User: A tryptophan on a strand of my target, a gammaproteobacterial cytochrome c, lies against three side chains of a 77-residue minibinder. How does the binder sit there?

Target: MMRVRNLRVITAAALLLSLAACNGAETDNAAHDTADFNLTLDMVTFMNHALEPVADVLWRSAGWVDDEVEGYFELYPTDDEGWHEVEGMAGAIVELGNALMLPGRAYDDTTWATYSKAMSEVGLRAMIAAEEQNEEELFQAGAQLYSVCTACHQAYNPEIVTRFAPSSLSD

Starting binder: MEVYFYWGLDGTPIDDDDAVRALLADFGLTDVDLNDPIAVYDAFVAADEDSDSNIRIRLMRNGMRYELIFYDKDELQ

Backbone model:
Amino acid sequence: MMRVRNLRVITAAALLLSLAACNGAETDNAAHDTADFNLTLDMVTFMNHALEPVADVLWRSAGWVDDEVEGYFELYPTDDEGWHEVEGMAGAIVELGNALMLPGRAYDDTTWATYSKAMSEVGLRAMIAAEEQNEEELFQAGAQLYSVCTACHQAYNPEIVTRFAPSSLSD
Amino acid sequence: MEVYFYWGLDGTPIDDDDAVRALLADFGLTDVDLNDPIAVYDAFVAADEDSDSNIRIRLMRNGMRYELIFYDKDELQ
Repeated sequence: MMRVRNLRVITAAALLLSLAACNGAETDNAAHDTADFNLTLDMVTFMNHALEPVADVLWRSAGWVDDEVEGYFELYPTDDEGWHEVEGMAGAIVELGNALMLPGRAYDDTTWATYSKAMSEVGLRAMIAAEEQNEEELFQAGAQLYSVCTACHQAYNPEIVTRFAPSSLSD
Repeated sequence: MEVYFYWGLDGTPIDDDDAVRALLADFGLTDVDLNDPIAVYDAFVAADEDSDSNIRIRLMRNGMRYELIFYDKDELQ
């Protein structure tokens, strides 16, 4: 659902009328725009403490286990509360795609934006799967999410692929 | 599809294949393909039937990855 960014563009047209009345305000507004985002989390901290924990919920909520002692079991939620948690985390993935694109955090507005939007699209797929309690779709959405994460890391930080995969799965 | 190895159910990575091979060799498993996670799991389970070791194995698939987790059975208590 593309609710917020397009509406902000429409609102900008109304600001043009106010700018015609007050030329000095344009200079002040430009300076404030660069300082409005909270970028306290650097990229490593953002990945480790915001994005990765949310993605881990999705990945560990789909699939199967064979255990020598405990036998076979599946990872899918078993009640409405569990599915609601997964749905919520998928919704968080959708919005974290926007957080990746914040000015001052985004590497560029081309390839970086393409991957960030792809992540949000997969988050939406996972959210719909969880809302419908569709195990196969949740598994496939998780697989697609991992592929998007991998492709982005290969493009912008190929060293990270080997370092983050084990730690993100150790929760 | 990628294959990862861990020690403990809390998930400490074993990111050195030689360490994984040394562990498997202690169970007499010197010919298992580490890229075939089901074969690793099945071979370890079979070898463990004749062992007095507390080490157990879990095979997990989630998303695009297989995880093989070696753990002490006392972790299940």

Reply: Its second strand pairs with the target strand that begins at that tryptophan, W64, and the following loop reaches toward the target's helices. Every structure and outcome here is a model's prediction, not an experimental finding.

User: How do N62V and E67N together affect the binder's affinity?

Reply: Predicted affinity decreases sharply. Binder N62, ending the second strand, rests against target W59, while binder E67 in the third strand has no stable partner. The variant cannot be placed reliably, and neither substitution can be blamed alone. The start remains the working design.

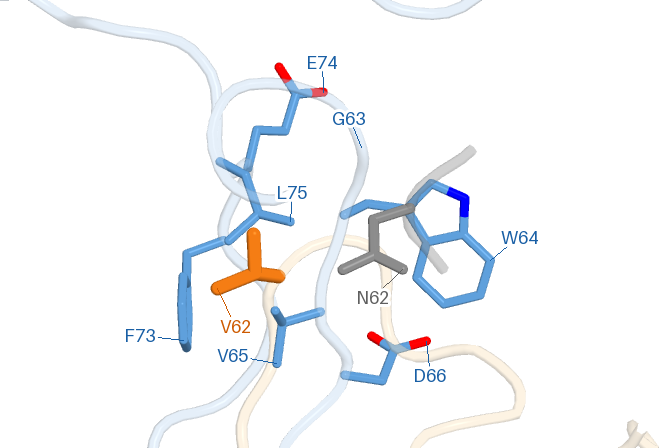
N62V laid onto the earlier pose, with the old side chain gray, the new one orange and target residues including W64 and V65 blue. Throughout, dashed lines are the polar contacts of just the one model drawn; the text counts only contacts that most of the models share.

User: Which way does affinity move with Y4R?

Reply: Upward, in the prediction, so Y4R is kept. The first-strand tyrosine only grazes target Y146, and arginine finds no lasting contact. The benefit may be indirect: binder G63 gains a backbone hydrogen bond with target A143, binder M64 trades target A143 for W59, and binder I57 settles against target E68.

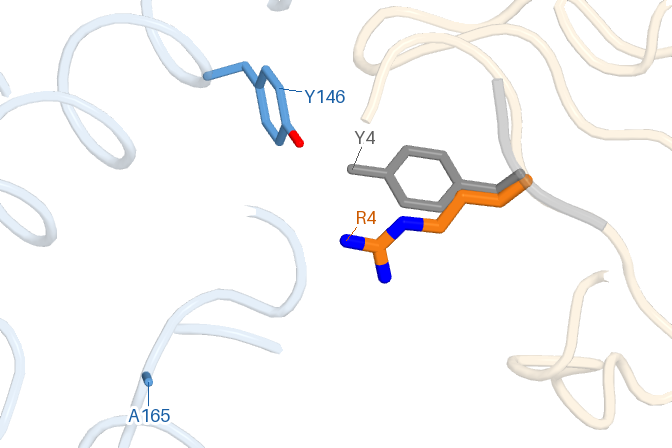
Y4R near target Y146 and A165.

User: What does I57W do to complex formation?

Reply: It is predicted to be disfavoured, so isoleucine stays. Binder I57, in the second strand, touches target E68 and pairs with its backbone. Tryptophan keeps a hydrogen bond but loses the pairing and packing, perhaps because its bulk distorts the fit.

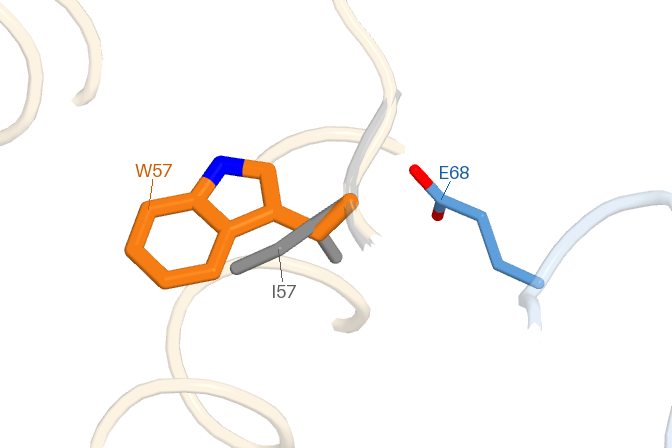
I57W beside target E68, with the old binder laid onto the new pose.

User: Is F44A likely to harm binding?

Reply: No, it is predicted to be neutral, and is not carried forward. Binder F44 in the second helix merely brushes target E68, so alanine apparently removes little from the interface.

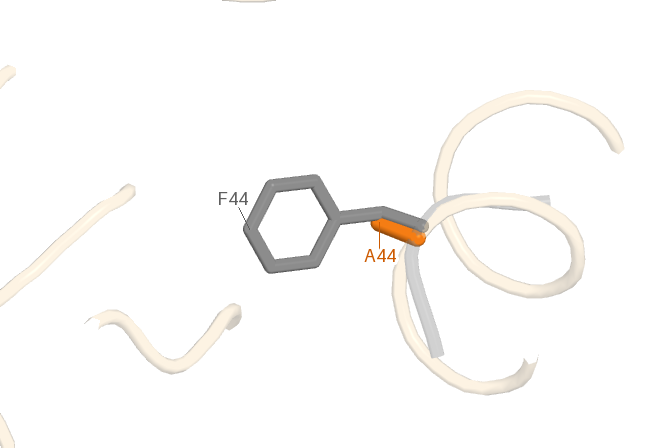
F44A, with the old binder laid onto the new pose and no target residue close enough to draw.

User: Would R61N with G63L be an upgrade?

Reply: No, a large predicted downgrade, and both are dropped. Binder R61 pairs with the backbone of target W64 and lies against W64 and F139. Binder G63, in the loop, makes backbone hydrogen bonds with target W59 and A143. Either substitution could disturb this, but the variant has no dependable placement to show how.

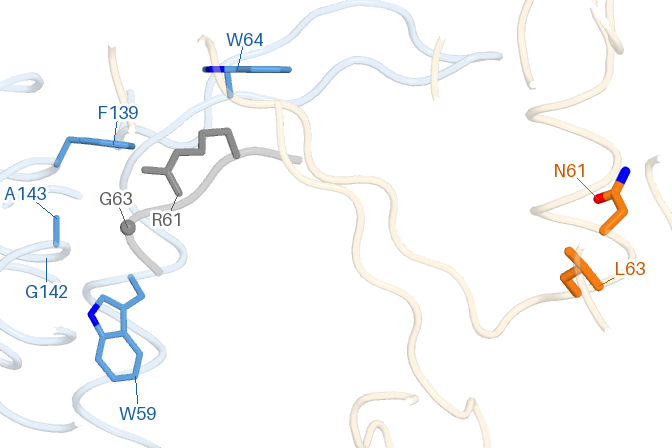
R61N and G63L laid onto the earlier pose, near target W59, W64, F139 and A143.

User: What is the effect of M1E with G63P on affinity?

Reply: Computed affinity increases, and both join the working design. The binder shifts, and proline replaces glycine's hydrogen bonds with packing against target W59, A62, F139, G142 and A143. Its compact ring plausibly suits this nonpolar pocket. Binder position 1 has no stable contact either way, though the trial does not separate the two.

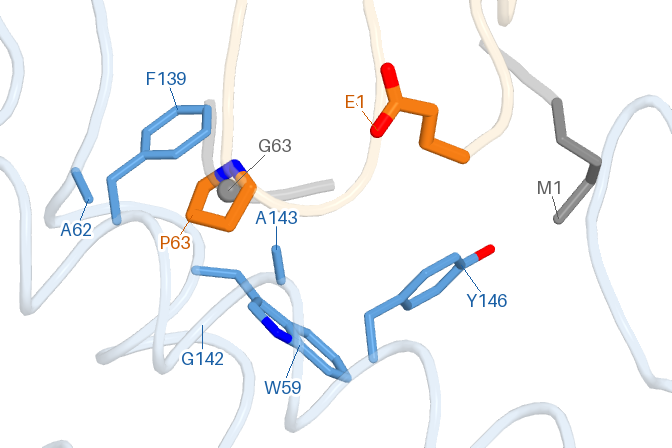
G63P and M1E, with target W59, A62, F139, G142 and A143.

User: Where does affinity go with D48I and R56K?

Reply: Upward, as modelled, and both are kept. In the binder's second helix, D48 puts a negative charge beside target E68; isoleucine keeps the contact and presumably relieves repulsion. Binder K56 touches target E68 and V69 as arginine does, while binder E2 and R65 gain hydrogen bonds to target Y146. The credit belongs to the pair.

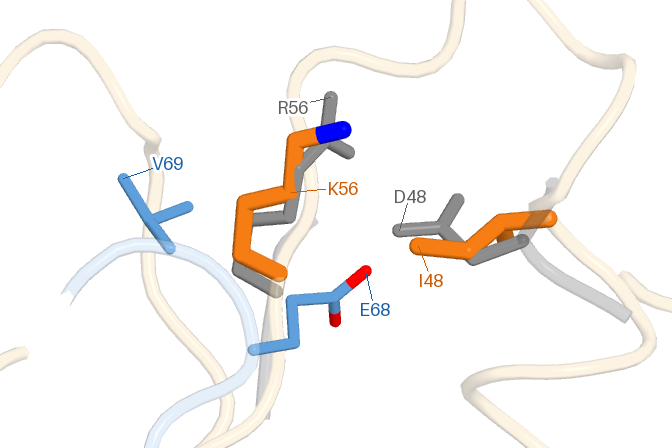
R56K and D48I beside target E68 and V69.

User: Predict the outcome of M64W with R65W on complex formation.

Reply: It is predicted to be disfavoured, so neither is kept. Tryptophan at binder position 64 retains target W59 and Y146 and adds F164 and A165. At binder position 65, it exchanges the hydrogen bond to target Y146 for contact with W59, R60 and P166. Binder E2 also loses target Y146, and these losses may outweigh the added packing.

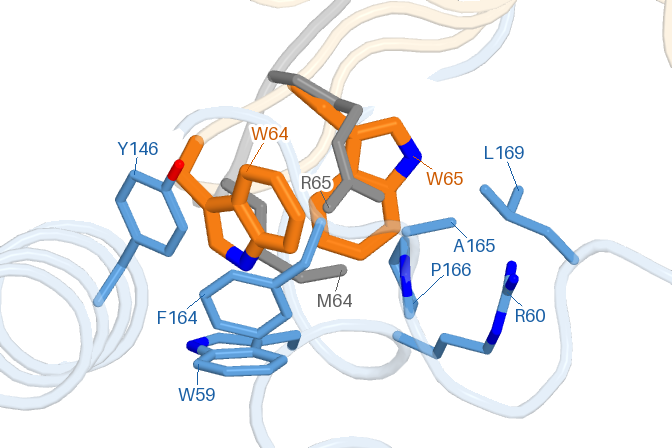
M64W and R65W among target W59, R60, Y146, F164 and P166.

User: Is Y41F likely to be harmful?

Reply: No, binding is expected to stay about the same, and tyrosine remains. Without its hydroxyl, this second-helix residue loses hydrogen bonds to the backbone of target D66 and E68 but still leans on D66. Those bonds seem to add little.

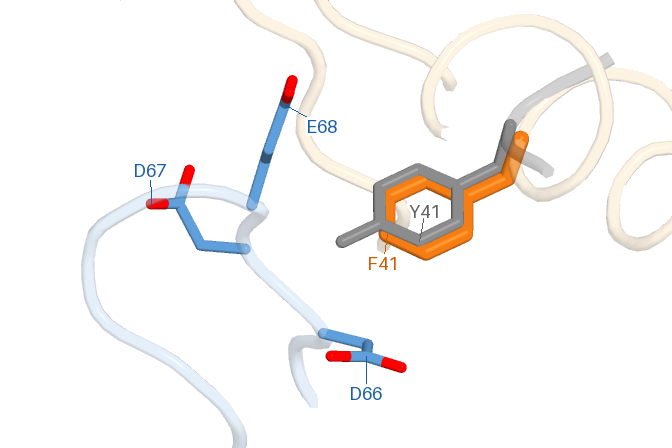
Y41F beside target D66, D67 and E68.

User: Suppose someone swaps in R4I. Is that an upgrade?

Reply: No, a predicted downgrade, so arginine stays. In the current working design, binder R4 reaches target F164. Isoleucine does not, the binder shifts, and its E2 loses target Y146. Arginine's length may be what matters.

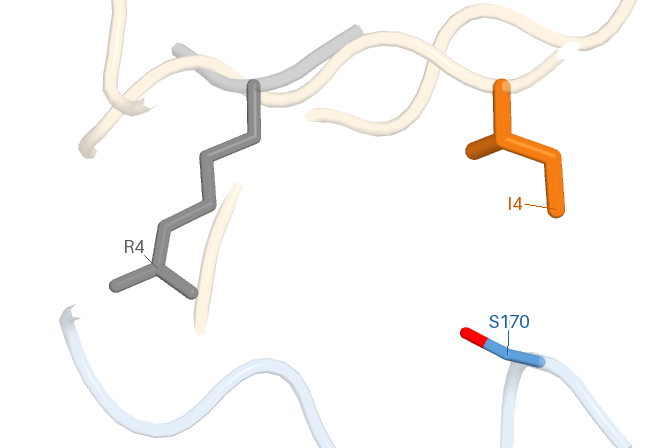
R4I near target S170, with the old binder laid onto the new pose.

User: Evaluate the effect of R4Y with L59K on affinity.

Reply: Predicted affinity decreases greatly, and both are dropped. Binder position 4 moves from target F164 to T162. Binder K59 keeps the backbone pairing with target D66 but loses leucine's contact with target W64, and the pose changes. A charge may suit that spot poorly, though either substitution could contribute.

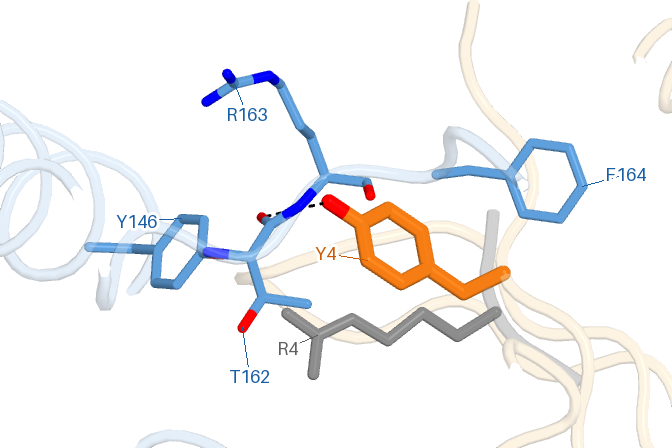
R4Y near target Y146, T162, R163 and F164.

User: In which direction does M64F move affinity?

Reply: Steeply downward in the prediction, so methionine stays. Phenylalanine keeps this loop position's contacts with target W59 and Y146 and adds F164. However, the binder shifts, and its E2 and Y41 lose hydrogen bonds to target Y146 and E68, respectively. Flexible methionine may fit where a rigid ring forces a rearrangement.

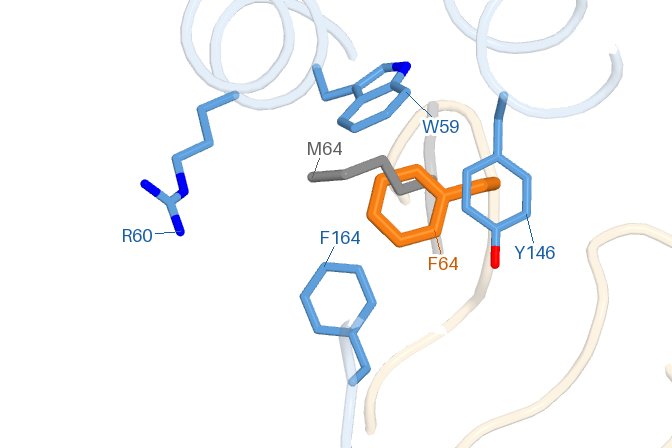
M64F among target W59, R60, Y146 and F164.

User: How does complex formation fare with P63W?

Reply: It is predicted to be strongly disfavoured, so proline stays. Tryptophan touches much of the same pocket and hydrogen-bonds to the backbone of target L58 and W59, but loses A143. The binder moves, and its E2 loses target Y146, suggesting the ring is too large.

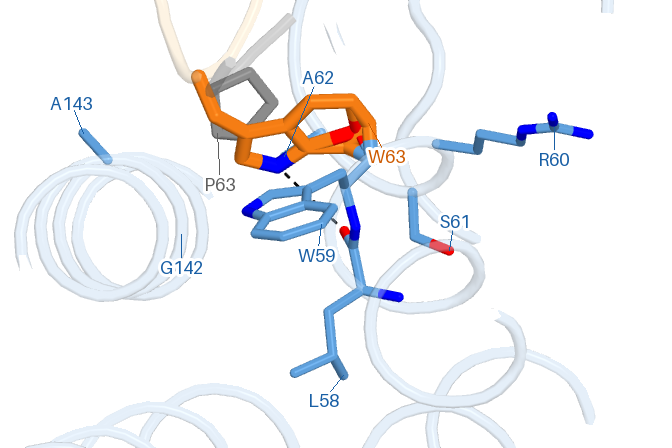
P63W near target L58, W59, A62, G142 and A143.

User: Is R4L with M60W likely to harm binding?

Reply: Yes, harm is predicted, and neither is kept. Binder L4 loses target F164. Tryptophan at binder position 60, in the second strand, keeps target V65 and L75 and adds R60. The pose shifts and binder E2 loses target Y146, as with R4I, so M60W is not necessarily responsible.

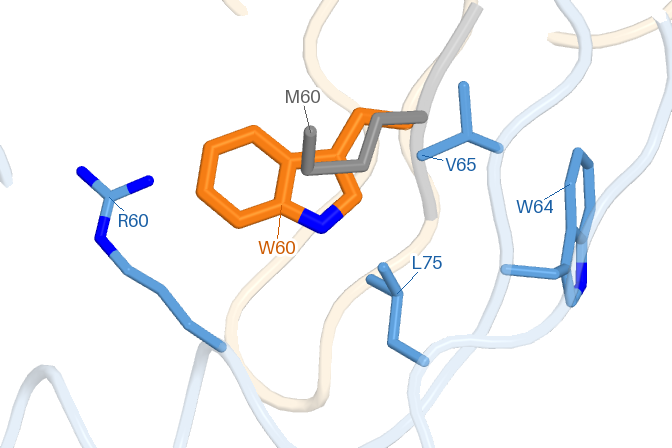
M60W beside target R60, W64, V65 and L75.

User: Would D15L with R61W be an upgrade?

Reply: No, a modelled downgrade, and both are dropped. Binder loop position 15 has no stable target contact either way. Binder W61 keeps arginine's contacts with target W64 and F139 and adds G63. Yet the binder shifts and loses hydrogen bonds to target Y146 and E68. Bulk is a possible cause, but the trial does not isolate it.

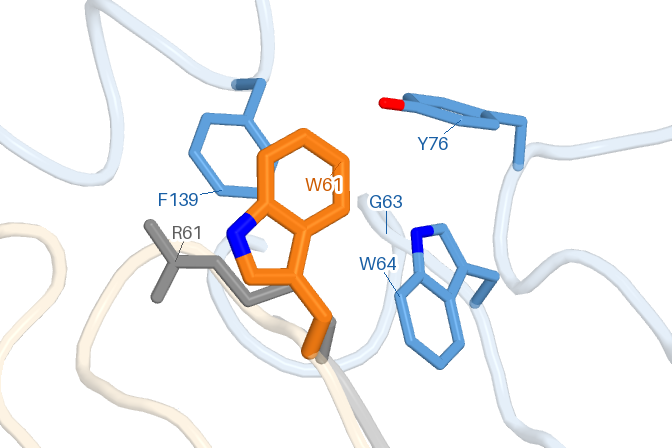
R61W beside target G63, W64, Y76 and F139.

User: Which design ranks highest, and what does this target want?

Reply: The design carrying M1E, Y4R, D48I, R56K and G63P, which is predicted to bind far better than the start: EEVRFYWGLDGTPIDDDDAVRALLADFGLTDVDLNDPIAVYDAFVAAIEDSDSNIKIRLMRNPMRYELIFYDKDELQ

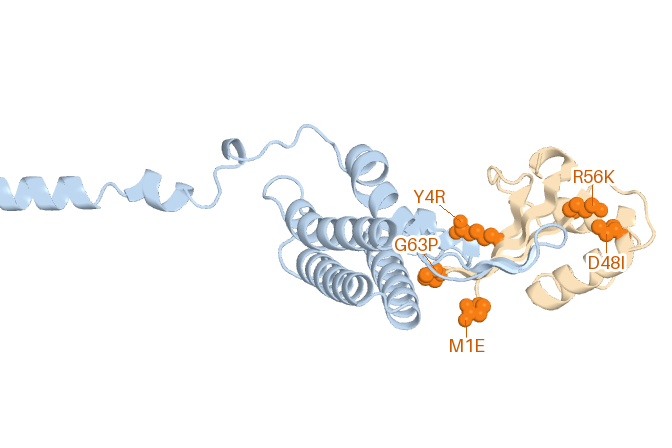
The whole final complex, with the target pale blue, the binder pale orange and side chains that differ from the start as orange spheres.

The predictions favor a strand whose I57, L59 and R61 pair with the backbone of target E68, D66 and W64, with leucine and arginine lying against that tryptophan. Binder R58 forms salt bridges with target D67 and E70, though no trial varies it.

In the binder's loop, they favor compact P63 between target W59 and F139, and flexible M64 against target W59 and Y146. Elsewhere on the binder, they favor a long arginine at position 4 near target F164, and uncharged I48 together with K56 beside target E68. The binder's Y41 hydroxyl and F44 ring appear dispensable.

They disfavor bulky aromatics at binder positions 57, 63 and 64, even where these add contacts, and changes that pull binder E2 away from target Y146.